The target is a DUF2158 domain-containing protein from Eubacteriales.

Target sequence: MKIGDKVIVKNNLREELRKLTFDETTCEAMEARFVGTTCEVFDLWKNEDGQEYATVDLCCEIPVQCLEVI

Starting nanobody, numbered sequentially along the chain: DVQLVESGGGLVQAGGSLRVSCAASGRTFSSFVRGWFRQAPGKEREFVAAIIWIDDSTYYADSVKGRFTISRDSAKNTVYLQMNSLKPEDTAVYYCAAQRLARPSEVGTEGYYDYWGQGTQVTVSS

Predicted complex (target, then binder):
């Protein structure tokens, strides 16, 4: 996965966000907005815990394990 | 690059109202949490309000509840702070800030905010 890739957001998003300790309200909103949609990767980075995120659509960070390159 | 730019500060009489704005720009900008902090002369910066971008959940410091309202305009990538019933003790530089990863239980913790604006002065006269 690299900057500029087109990706689809997988249906594991809510579960993976919950594992990463996001509040359930945030998990539900992210699921409703993103699951099954296609996005462009604008950035890739790791946080201090080693979890890798992709920045999509200039607004949101998605764990890379929730994305599939298309 | 990410930039947060505040605007709308100024001088207002006690009991008056003012709205400050924070526009975000940058191709790679991302934010789950947008917040407002303020710093009065000689005091530490303190949390004022925050909004969770994805679901519009809002959070307020006790000192501003019922008087201040945070809101957003997603099309402009802008957040607003409507300040009503202003008091002289609300006089401060107001800073817009953003958390790259949402930590809703920590919206008041400035160390979790990765991006900061330069601030806008709000002065409330008696």

All structures and binding effects here are computer predictions, not measurements.

## Candidate 1

Would dropping F32Y+R103S from the panel mean missing a better binder?

Result: No, predicted binding declines. Neither the starting design nor this candidate docks reliably, so contacts cannot explain what these CDR1 and CDR3 mutations do. The starting design remains the parent, the best design so far.

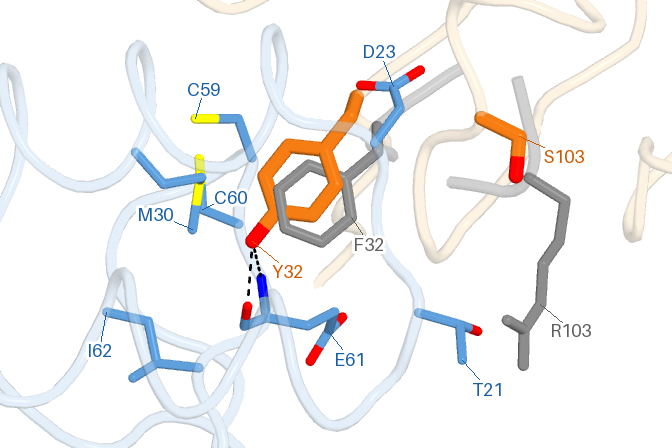
F32Y+R103S near target T21, D23 and C59–I62, with old side chains gray, new ones orange and target residues blue. Throughout, dashed lines are the polar contacts of just the one model drawn; the text counts only contacts that most of the models share.

## Candidate 2

In a word or two, how does F32L+P104H affect predicted binding?

Result: Strongly positive. A well-defined pose appears where there was none. In CDR1, L32 rests against target C60. In CDR3, H104 lies against target T25 and T26, hydrogen-bonding to D23 and T26 through its backbone and to T26 through its side chain. Replacing proline frees a backbone NH and adds a polar ring, which may suit this polar patch, though neither mutation can be credited alone. This becomes the parent.

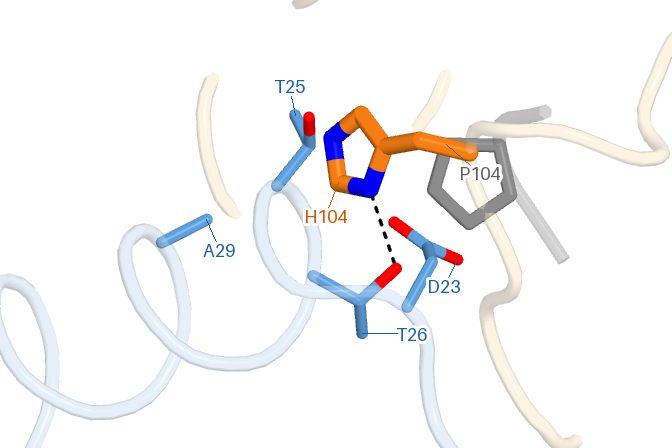
P104H beside target D23, T25, T26 and A29, with the earlier binder overlaid on the candidate's pose.

## Candidate 3

What does D55W do to the interaction?

Result: It greatly loosens the modelled interaction. The parent's D55, in CDR2, sits against A29 on a target helix; with tryptophan there, no dependable pose emerges. The large ring may be hard to accommodate beside the helix. The parent stays.

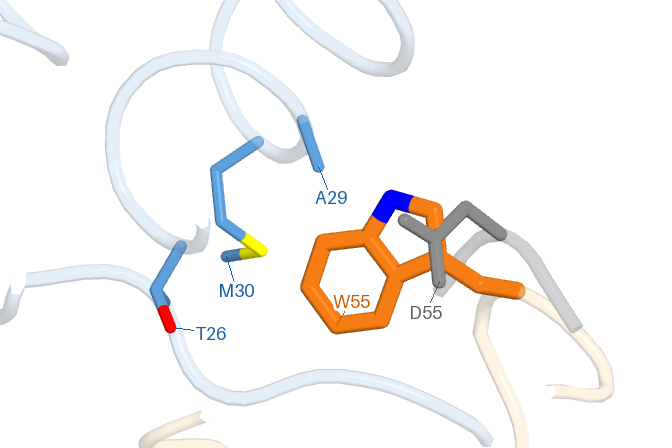
D55W with target T26, A29 and M30.

## Candidate 4

Would leaving out A102L cost us a better binder?

Result: No, computed binding falls. In CDR3, A102 only grazes target F22 and T26, whereas leucine presses against T26. Binder S30 gains a hydrogen bond to target E61, but binder H104 loses its side-chain bond to T26, and binder I54 and D55 leave target M30 and A29, respectively. The extra bulk seems to displace useful neighbors, and the parent is unchanged.

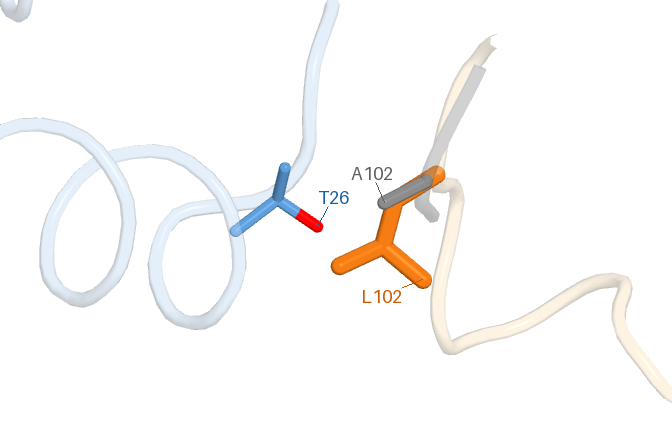
A102L next to target T26.

## Candidate 5

What is the predicted effect of W53F?

Result: Positive. W53, in CDR2, only brushes target C59, while F53 packs against it and makes a backbone hydrogen bond to target R33. Binder L32 also reaches target E61. The smaller ring probably lets the loop settle closer, outweighing the approach of binder R72 to the like-charged target R33. The parent now carries F32L+W53F+P104H.

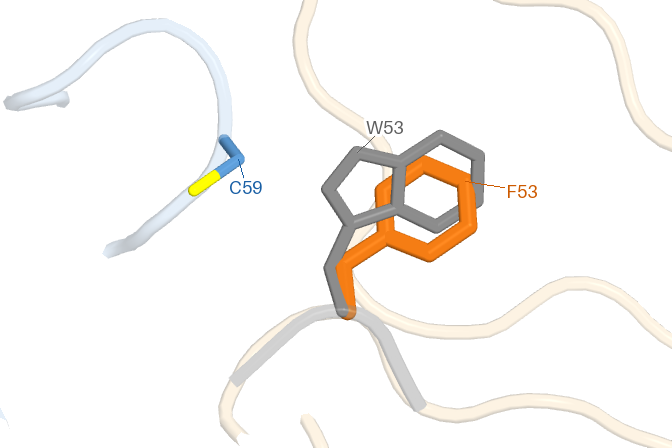
W53F next to target C59.

## Candidate 6

With F53 in place, what does D55W do to the interaction?

Result: It loosens the predicted interaction. W55 extends the contact with target A29 to M30, binder I54 picks up target F34 and C60, and binder R103 gains a hydrogen bond to target T21. However, binder F53 loses its backbone bond to target R33, and binder L32 lets go of target C60 and E61. The ring apparently finds room at the expense of nearby contacts. The parent keeps D55.

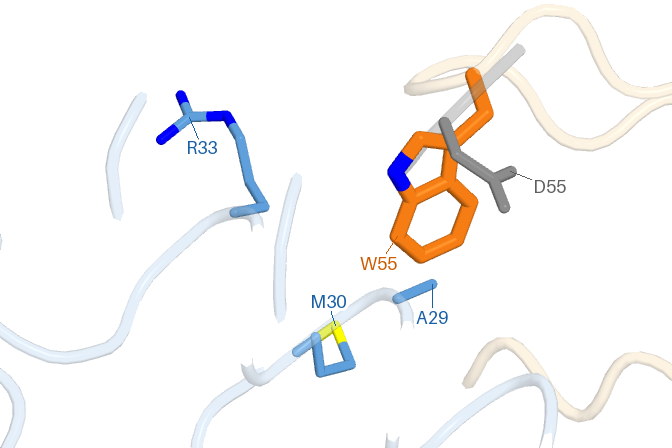
D55W with target A29, M30 and R33.

## Candidate 7

Would skipping A102L on the current parent mean missing a better binder?

Result: No, expected binding drops sharply. Leucine again turns a faint touch into packing on target T26, and binder R103 gains a hydrogen bond to target T21. Lost are the binder's F53 bond to target R33, its L32 contact with E61 and its I54 contact with A29. In both backgrounds, enlarging position 102 seems to unsettle CDR2, so A102 stays.

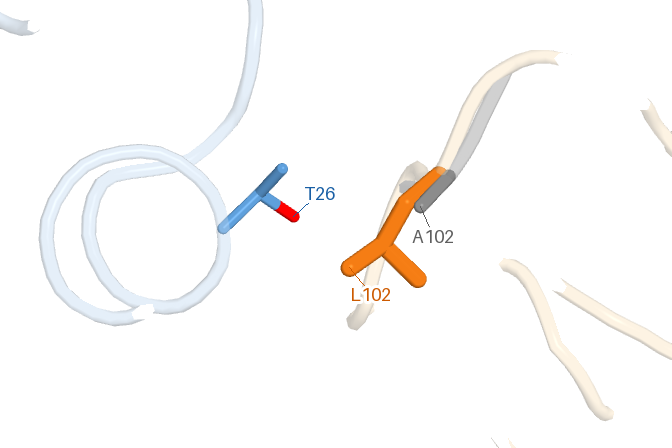
A102L in the F53 background, beside target T26.

## Candidate 8

How does L32P+T109V affect predicted binding?

Result: Neutral. Proline keeps leucine's contacts with target C59 and C60 but not E61, while CDR3 position 109 makes no lasting contact as either residue. Binder T28 gains packing on target D43, as binder R100 and R103 lose hydrogen bonds to target T55 and T21, respectively. Leucine appears replaceable at 32, but neither mutation is carried forward.

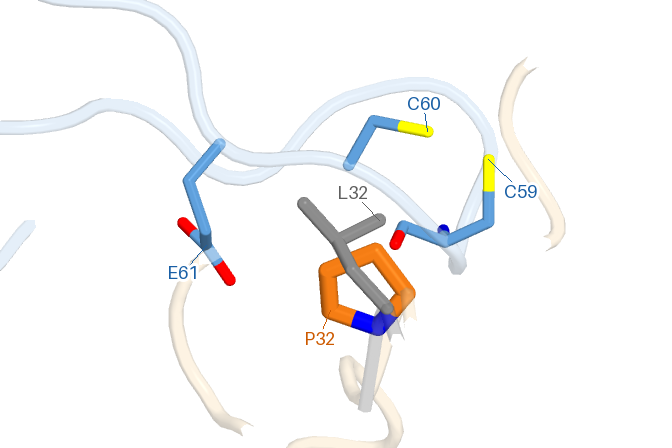
L32P with target C59, C60 and E61.

## Candidate 9

What does R100N do to the interaction?

Result: It severely weakens the modelled interaction. R100, in CDR3, forms salt bridges with target D43 and E61, packs against W45 and E61, and hydrogen-bonds to T55. Asparagine is short and uncharged, probably unable to span this acidic patch, and the candidate has no reliable pose. The parent keeps R100.

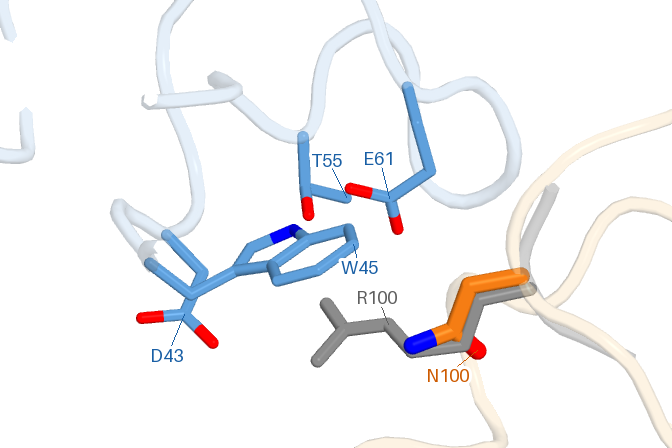
R100N among target D43, W45, T55 and E61.

## Candidate 10

If L32R+R103F comes off the panel, do we miss a better binder?

Result: No, predicted binding falls steeply, and the pose becomes uncertain. The parent's L32 lies along target C59–E61, and its R103 rests on target F22 while hydrogen-bonding to the T21 backbone. Arginine may be too bulky at 32, and a phenylalanine side chain cannot make that bond from 103. Either or both could be responsible, and the parent stands.

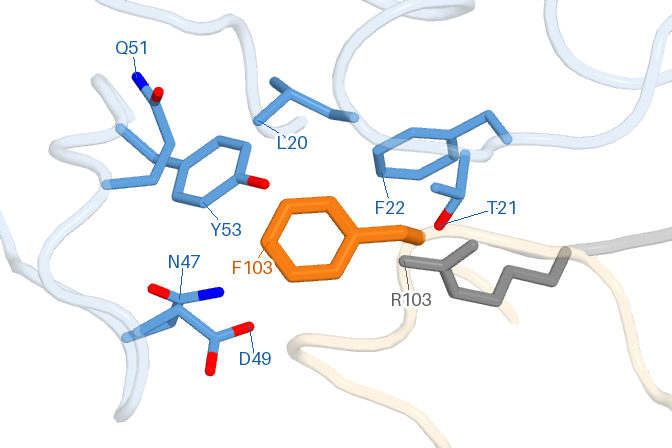
R103F near target L20, T21, F22 and Y53, with the candidate overlaid on the parent's pose.

## Candidate 11

Briefly, what is the predicted effect of D55G?

Result: Strongly negative. Glycine gives up the contact with target A29. Binder F53 and I54 both lose backbone bonds to target R33, and binder L32 leaves target E61, although binder S30 gains a bond to the target's L58 backbone. With tryptophan also faring poorly, a modest side chain at 55 may be what holds CDR2 in position. D55 is retained.

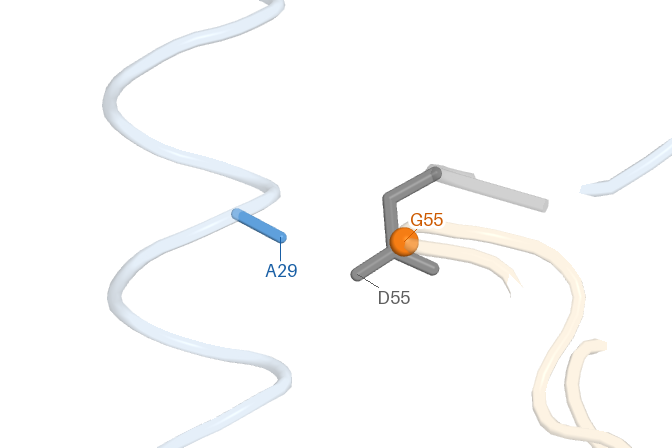
D55G beside target A29.

## Candidate 12

What does H104T do to the interaction?

Result: It loosens the computed interaction considerably. H104 hydrogen-bonds to target D23 and T26 and packs on T25 and T26; with threonine, the docking becomes unreliable. Threonine can form hydrogen bonds too, so histidine's reach and shape probably matter. The parent is unchanged.

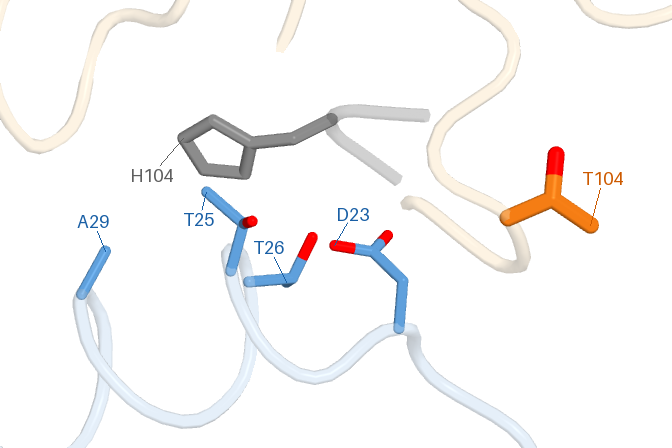
H104T near target D23, T25, T26 and A29, with the candidate overlaid on the parent's pose.

## Candidate 13

Would discarding H104M mean missing a better binder?

Result: No, predicted binding declines sharply. Methionine preserves the backbone bonds and packing, and even reaches target A29, but loses the side-chain bond to T26. Binder D55 also leaves A29. A new bond from binder S30 to the target's C59 backbone, and binder R72 moving away from target R33, do not compensate. Position 104 seems to need both reach and polarity, so H104 stays.

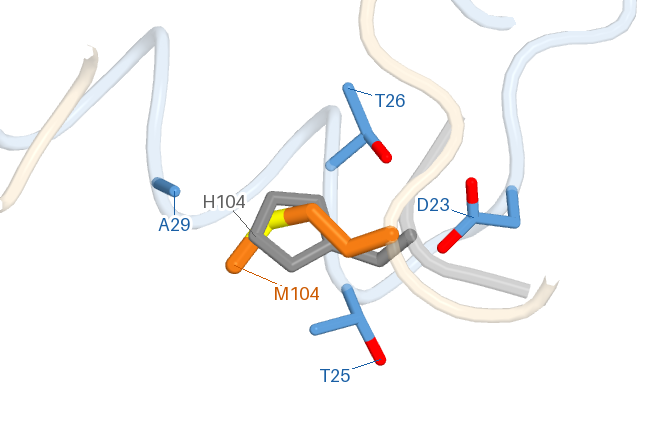
H104M with target D23, T25, T26 and A29.

## Candidate 14

In brief, how does R100K+L101M affect predicted binding?

Result: Very negatively. The parent's R100 bridges target D43 and E61, while L101 nestles against target F22, W45, Y53 and E61. Both CDR3 mutations are conservative, yet no trustworthy pose remains. Lysine lacks arginine's broad hydrogen-bonding tip, and methionine lacks leucine's branching, but their effects cannot be separated here. Neither is kept.

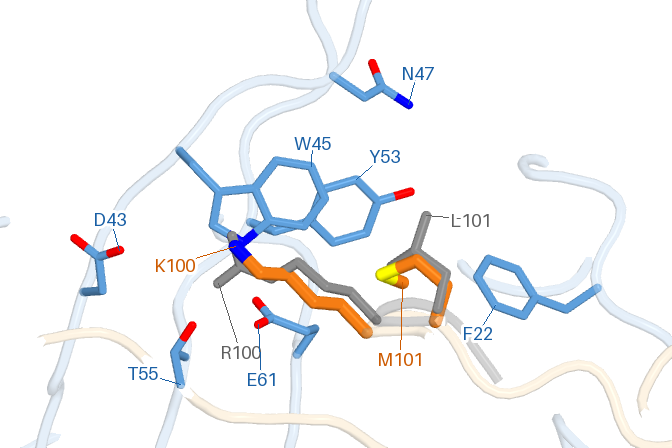
R100K+L101M among target F22, D43, W45, Y53 and E61.

## Candidate 15

What does D55G+R103T do to the interaction?

Result: It greatly weakens the modelled interaction, leaving no clear pose. The mutations remove the side chains that meet target A29 and target T21 and F22, respectively. D55G was already very damaging alone, so the cost of shortening R103 is uncertain. The parent remains.

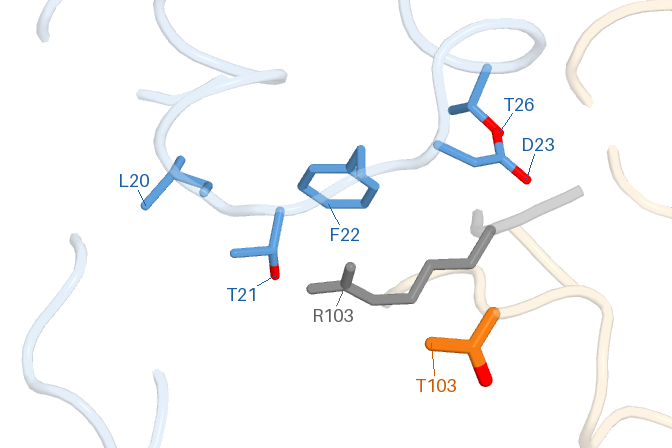
R103T near target L20, T21, F22, D23 and T26.

## Candidate 16

Would dropping L32S mean missing a better binder?

Result: Yes, it is predicted to bind better. Leucine's packing along target C59–E61 gives way to a hydrogen bond from serine to the C59 backbone. A small polar group seems to suit this spot better than a nonpolar one, consistent with proline being tolerated and the poor showing of candidates carrying tyrosine or arginine here. This becomes the parent.

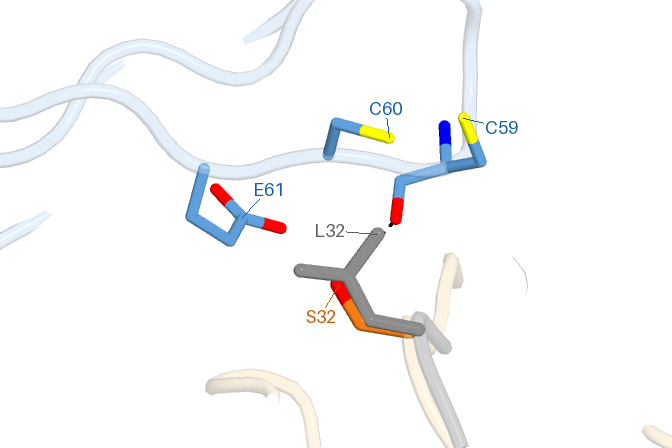
L32S with target C59, C60 and E61.

## Candidate 17

What is the predicted effect of S30G?

Result: Neutral. In CDR1, S30 hydrogen-bonds to target E61, whereas glycine only skims target T55, L58, C59 and E61. That bond apparently adds little, and the parent keeps S30.

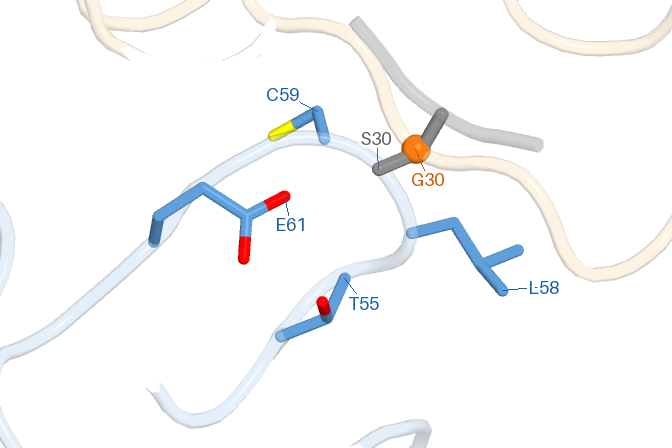
S30G near target T55, L58, C59 and E61.

## Candidate 18

What does R100Y do to the interaction?

Result: It markedly loosens the predicted interaction. Tyrosine packs on target W45 and Y53 and hydrogen-bonds to N47, but the salt bridges to D43 and E61 and the bond to T55 disappear. The pose shifts: binder L101 leaves target W45 and Y53, and binder F53 loses its bond to target R33. New contacts from binder I54 and A102 fall short, suggesting that aromatic packing cannot replace arginine's charge pairing. The parent stays.

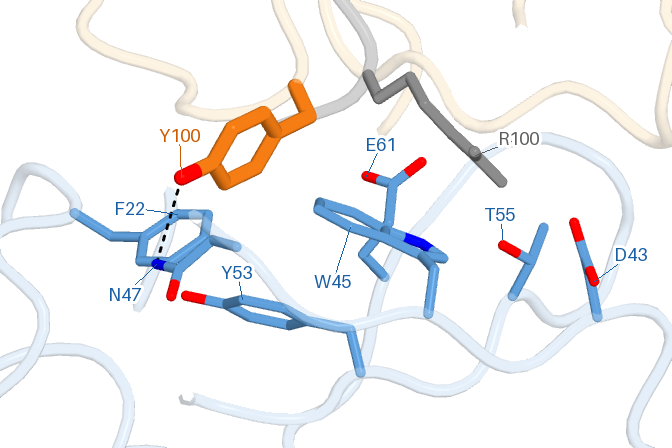
R100Y among target F22, D43, W45, N47, Y53, T55 and E61.

## The final design

The best design overall is candidate 16, which carries F32S+W53F+P104H relative to the start. It has a confidently modelled interface and is predicted to bind far better than the starting nanobody.

Final sequence: DVQLVESGGGLVQAGGSLRVSCAASGRTFSSSVRGWFRQAPGKEREFVAAIIFIDDSTYYADSVKGRFTISRDSAKNTVYLQMNSLKPEDTAVYYCAAQRLARHSEVGTEGYYDYWGQGTQVTVSS

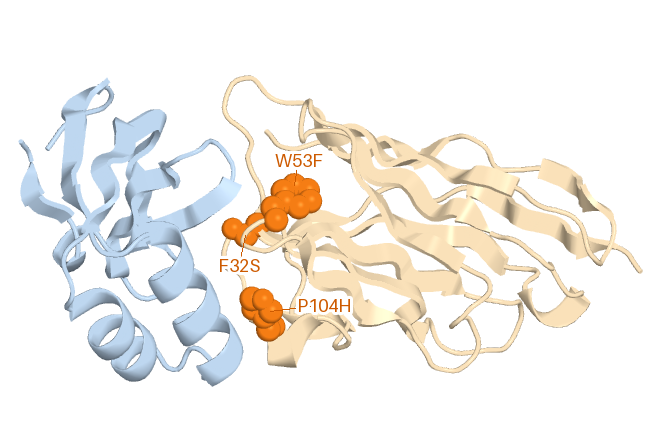
The final complex, with the target pale blue, the binder pale orange and side chains that differ from the start as orange spheres.

## What this target wants

The predictions favor an interface anchored by CDR3. Arginine at binder position 100 pairs with target D43 and E61, and leucine at 101 fits against the target's aromatic F22, W45 and Y53. Histidine at 104 offers both packing and hydrogen bonding around target D23, T25 and T26. Binder R103 bonds to the target's L20 and T21 backbone, and binder S105 to D23. L101 and R103 were only mutated alongside other residues, and S105 never, so their individual importance is less certain.

In CDR2, the predictions favor phenylalanine over tryptophan at 53, against target C59, with the backbone of 53 and 54 bonding to target R33. Binder I54 and D55 rest on the helix carrying target A29. In CDR1, they favor a small polar serine at 32 that bonds to the target's C59 backbone, while position 30 accepts serine or glycine.

They disfavor replacing R100 or H104, enlarging A102 to leucine, and putting either a bulky ring or glycine at 55. Extra packing at one position is repeatedly a poor trade when it costs hydrogen bonds or salt bridges nearby.